Researcher: How does a nanobody grip a surface that mixes long, charged side chains with exposed hydrophobic patches? That is the problem at this site on the flagellar biosynthesis repressor FlbT from Phyllobacteriaceae.

The target is: MKSRLKIALKPGETIYVNGAVISVDRKVSLEFHNDVKFLLQNHVMQAEDATSPLRRLYLAVQTILMNAEAADQSRSQLGEIMPGLLDTFRDGDMPAKLGDIDRMVAAGQFYEALRSIRSLFPQEDALLGRALGDGNKRTPVAAA

The starting nanobody is: EVQLVESGGGLVQAGGSLRLSCVASGISVGDNSLAWYRQPPGNERDWVATIFGDSTSYADSVKGRFTVSRDNAKNTLYLQMNSLEPEDTATYYCWDIDFDIWGQGTLVTVSS

Modeller: Every structure here is computed, and every binding effect is a prediction, not a measurement. Numbering runs sequentially along each chain, with no antibody scheme.

Researcher: Binder D98, in CDR3, forms salt bridges with target R115 and R118 and a backbone hydrogen bond to H43. How does D98N affect recognition?

Modeller: Predicted recognition suffers greatly, and the mutant has no reliable pose. Asparagine keeps the size but removes the charge, which suggests those arginines need an anionic partner.

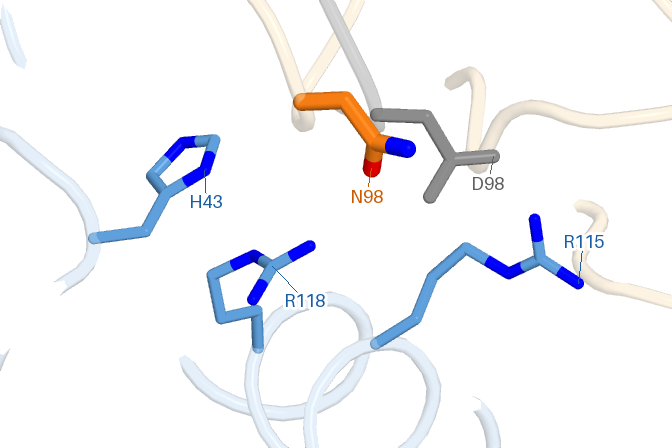
D98N is shown with the old side chain in gray, the new in orange, and target H43, R115 and R118 in blue. The close-ups each come from a single predicted structure, whose polar contacts are dashed; some don't hold up in repeat predictions, and the text doesn't count them.

Researcher: Suppose someone swaps in D98E, keeping the charge beside those arginines. Is that an upgrade?

Modeller: No, a predicted downgrade, though a milder one, and the pose is again uncertain. Charge probably helps, but glutamate's extra methylene may misplace the carboxylate.

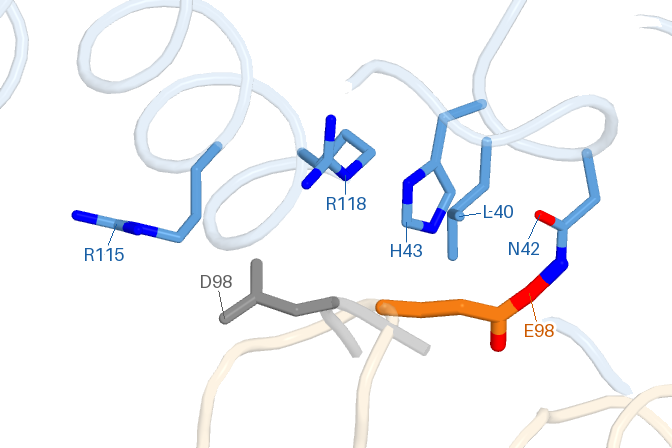
D98E is shown with target L40, N42, H43, R115 and R118.

Researcher: Binder T50, in CDR2, rests against target S119. Does T50Y give better affinity than the parent sequence has?

Modeller: No, much poorer predicted affinity, with no dependable placement. An aromatic ring may be too bulky so close to the target helix.

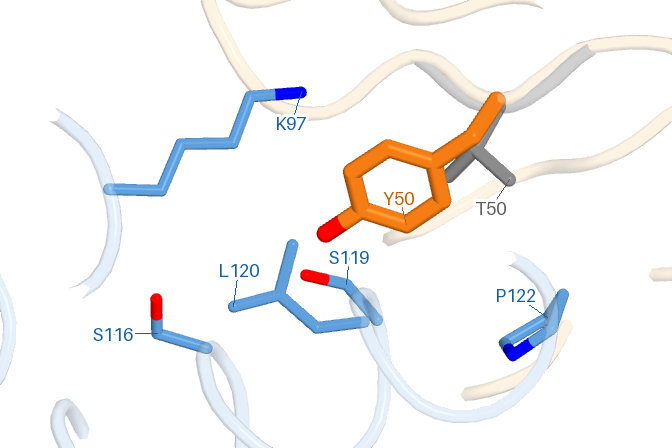
T50Y is laid onto the parent's pose, beside target K97, S116, S119, L120 and P122.

Researcher: Binder D100, in CDR3, lies against target N42 and R138, hydrogen-bonding to the first and forming a salt bridge with the second. Is D100L a gain-of-affinity mutation?

Modeller: No, it sharply reduces modelled affinity and leaves the pose unresolved. Leucine can make neither polar interaction, which is the likely cost.

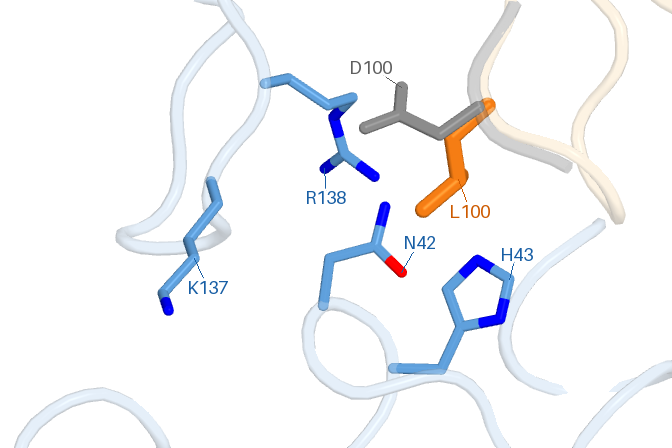
D100L is laid onto the parent's pose, near target N42, H43, K137 and R138.

Researcher: What happens to recognition with D100S, which leaves a polar group at the position facing target N42 and R138?

Modeller: It is predicted to suffer badly, and no trustworthy pose emerges. A short, neutral hydroxyl apparently cannot stand in for the carboxylate.

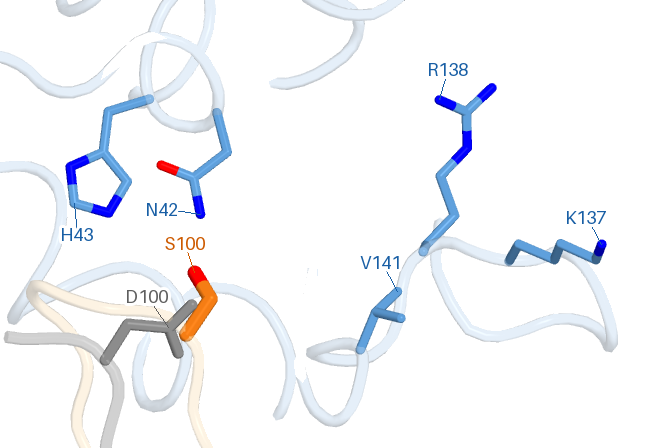
D100S is shown with target N42, H43, K137, R138 and V141.

Researcher: Binder F99, in CDR3, sits against target L5 and F38. Would F99Y be an upgrade?

Modeller: Yes, a large predicted upgrade, and this mutant becomes the parent sequence. Y99 only grazes target L5 in this model, while binder S33 gains contact with target S119. The hydroxyl may suit a partly exposed position, but the contacts do not explain so large a gain.

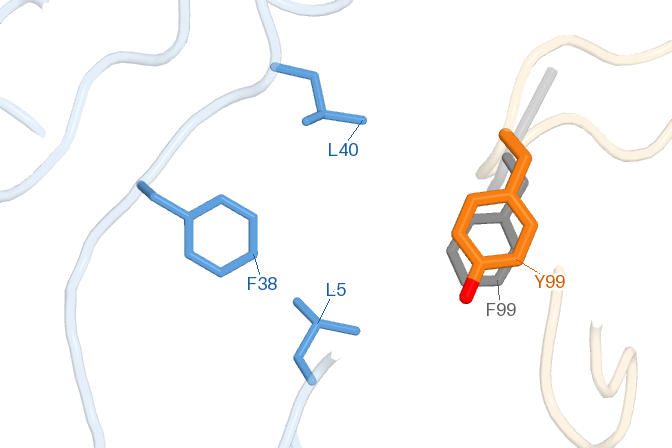
F99Y is shown with target L5, F38 and L40.

Researcher: In this parent sequence, S55 of CDR2 hydrogen-bonds to target K97. Does S55E give better affinity?

Modeller: No, computed affinity is far poorer, with no convincing pose. A nearby lysine does not guarantee a salt bridge, and this loop may depend on serine's compact hydroxyl.

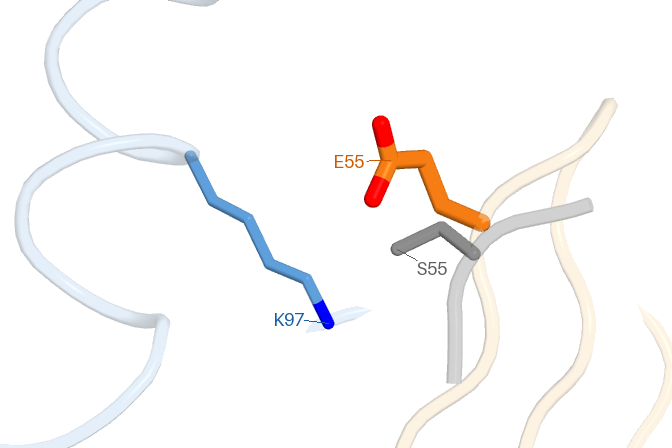
S55E is shown with target K97.

Researcher: Binder S33, in CDR1, touches target S119. Is S33A a gain-of-affinity mutation?

Modeller: Yes, predicted affinity improves, and S33A joins F99Y in the parent sequence. A33 keeps the contact, while binder V2 now meets target R4 and binder W102 meets target P140. Plausibly, a methyl fits here without the cost of stripping water from a hydroxyl.

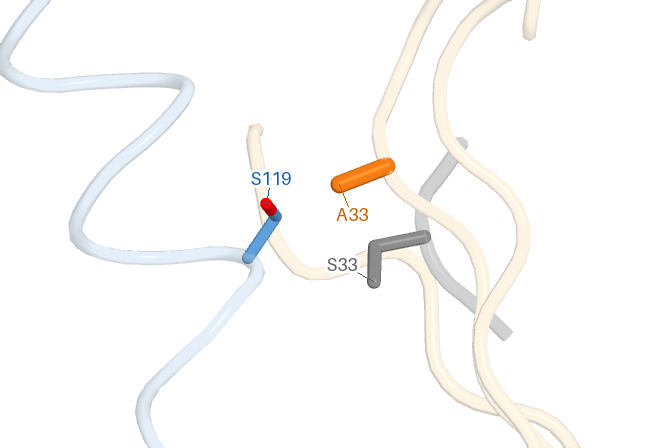
S33A is shown with target S119.

Researcher: Binder Y99 now nestles against target L5 and F38. How does Y99R affect recognition?

Modeller: Modelled recognition suffers severely. The binder shifts, and R99 only brushes target R115. Binder D98 gains packing against target H43, but binder V2 and A33 lose their contacts, and the salt bridge from binder D31 to target R115 breaks. A cation probably suits neither the hydrophobic patch nor the arginines nearby.

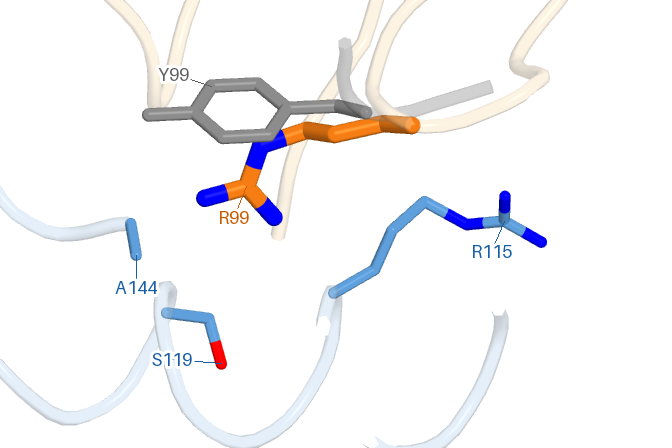
Y99R is shown with the parent laid onto the new pose, near target R115, S119 and A144.

Researcher: Binder F52, in CDR2, covers target R115, S116 and S119. Suppose F52I goes in. Is that an upgrade?

Modeller: No, a steep predicted downgrade. I52 still reaches target R115 and S119 but misses S116, and the pose moves. Hydrogen bonds to target Q123 and H43 appear, while the binder's V2 contact and D31 salt bridge disappear, and binder R45 leaves target L132. A flat ring seems to cover this helix better than a branched chain.

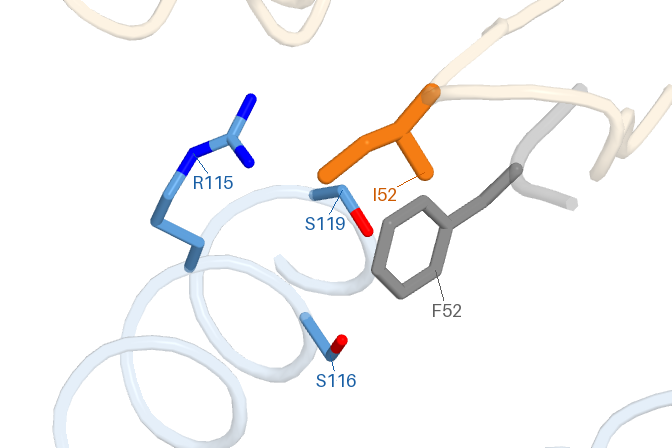
F52I is shown with target R115, S116 and S119.

Researcher: Binder D100 still bonds with target N42 and R138. Does D100Y give better affinity than the parent sequence has?

Modeller: No, expected affinity is much poorer. Y100 merely skims target N42, N136 and P140. Binder I97 picks up target S119, but the binder's V2 contact and D31 salt bridge go. Glancing ring contacts apparently cannot repay the lost charge pair.

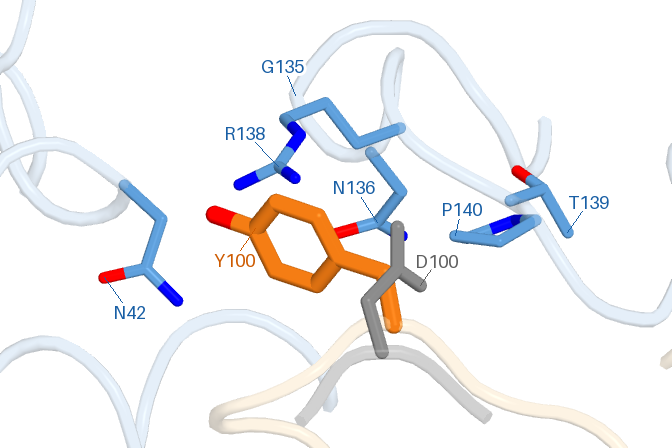
D100Y is shown with the parent laid onto the new pose, near target residues including N42, N136, R138 and P140.

Researcher: Is the smaller D100T, replacing that same partner of target N42 and R138, a gain-of-affinity mutation?

Modeller: No, it greatly reduces predicted affinity. T100 makes no lasting contact, and the binder shifts, losing its V2 contact, its D31 salt bridge and its R45 contact with target L132. Leucine, serine, tyrosine and threonine all lack the negative charge, the likeliest common cause.

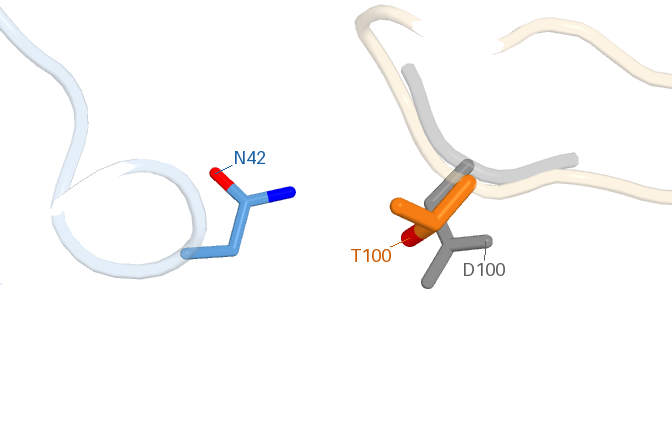
D100T is shown with the parent laid onto the new pose, near target N42.

Researcher: Binder D31, in CDR1, holds target R115 through both a backbone hydrogen bond and that salt bridge. What does D31I do to recognition?

Modeller: Computed recognition suffers heavily. The backbone bond survives, but the salt bridge goes and the pose shifts. Binder T50 gains target S119, while binder V2 and W102 lose target R4 and L132, respectively. The charge probably helps anchor the binder's orientation.

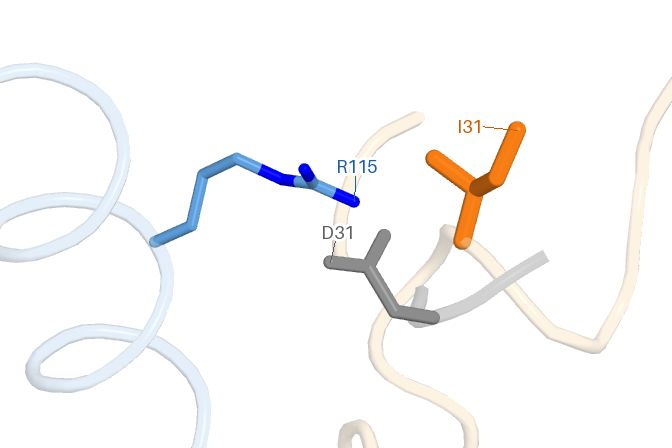
D31I is shown with target R115.

Researcher: Binder S55 has only faint contact with target K97 in the current parent sequence. Would S55G be an upgrade?

Modeller: No, a major predicted downgrade. The binder adopts a different pose, with G55 just grazing target A8. Since glutamate also fares poorly, serine may support the loop's shape; its faint contact alone does not explain the loss.

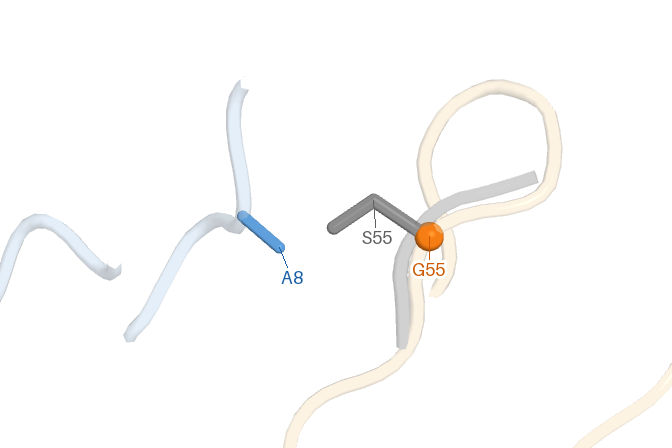
S55G is shown with the parent laid onto the new pose, near target A8.

Researcher: Binder I101, in CDR3, leans on target L5. Does I101V give better affinity?

Modeller: No, poorer predicted affinity. V101 has no consistent target contact, and binder V2 loses target R4. Valine, one carbon smaller, probably falls short of the leucine.

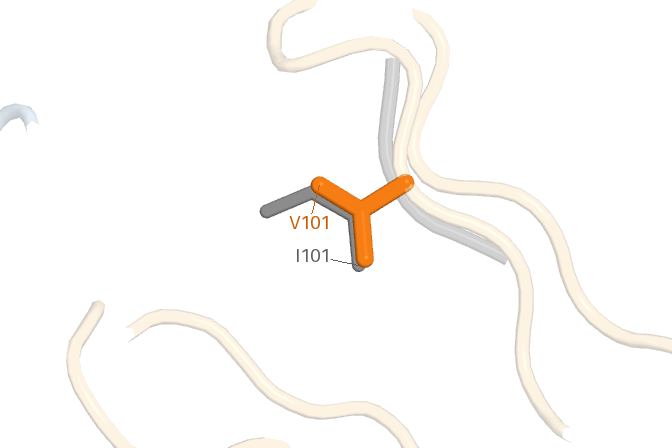
I101V is shown with the parent laid onto the new pose and no target residue close enough to draw.

Researcher: Which design is best overall?

Modeller: The one carrying S33A and F99Y. It is predicted to bind far better than the start, and its interface is modelled with confidence.

Its sequence is: EVQLVESGGGLVQAGGSLRLSCVASGISVGDNALAWYRQPPGNERDWVATIFGDSTSYADSVKGRFTVSRDNAKNTLYLQMNSLEPEDTATYYCWDIDYDIWGQGTLVTVSS

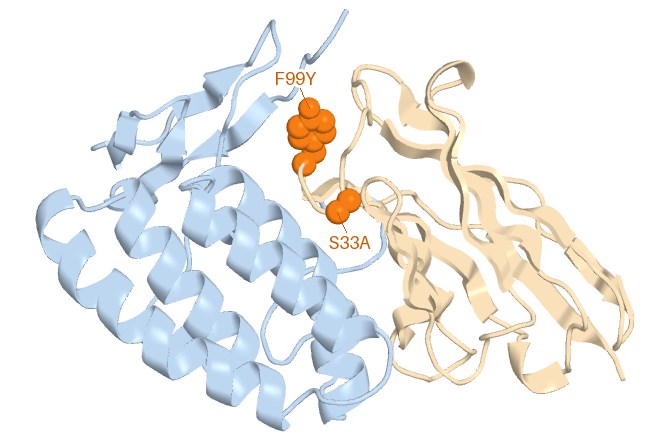
The whole complex shows the target in pale blue and the binder in pale orange, with S33A and F99Y as orange spheres.

Researcher: What does this target want from a binder?

Modeller: The predictions favor aspartates facing the target's arginines: binder D31 at R115, binder D98 at R115 and R118, and binder D100 at R138 and nearby N42. For the target's L5 and F38 patch they favor an aromatic at binder position 99, tyrosine over phenylalanine, supported by isoleucine at 101. Around target S119 they favor a small alanine at binder 33 and a phenylalanine ring at 52, with threonine kept at 50 and serine at 55.

The binder's framework residues Y37, R45, W47 and W102 cover the target surface around P122, L132 and P140, though no mutant tests them.

The predictions argue against neutralizing those aspartates, lengthening binder 98, adding bulk at 50, placing a cation at 99, removing the ring at 52, shortening 101, or putting glutamate or glycine at 55.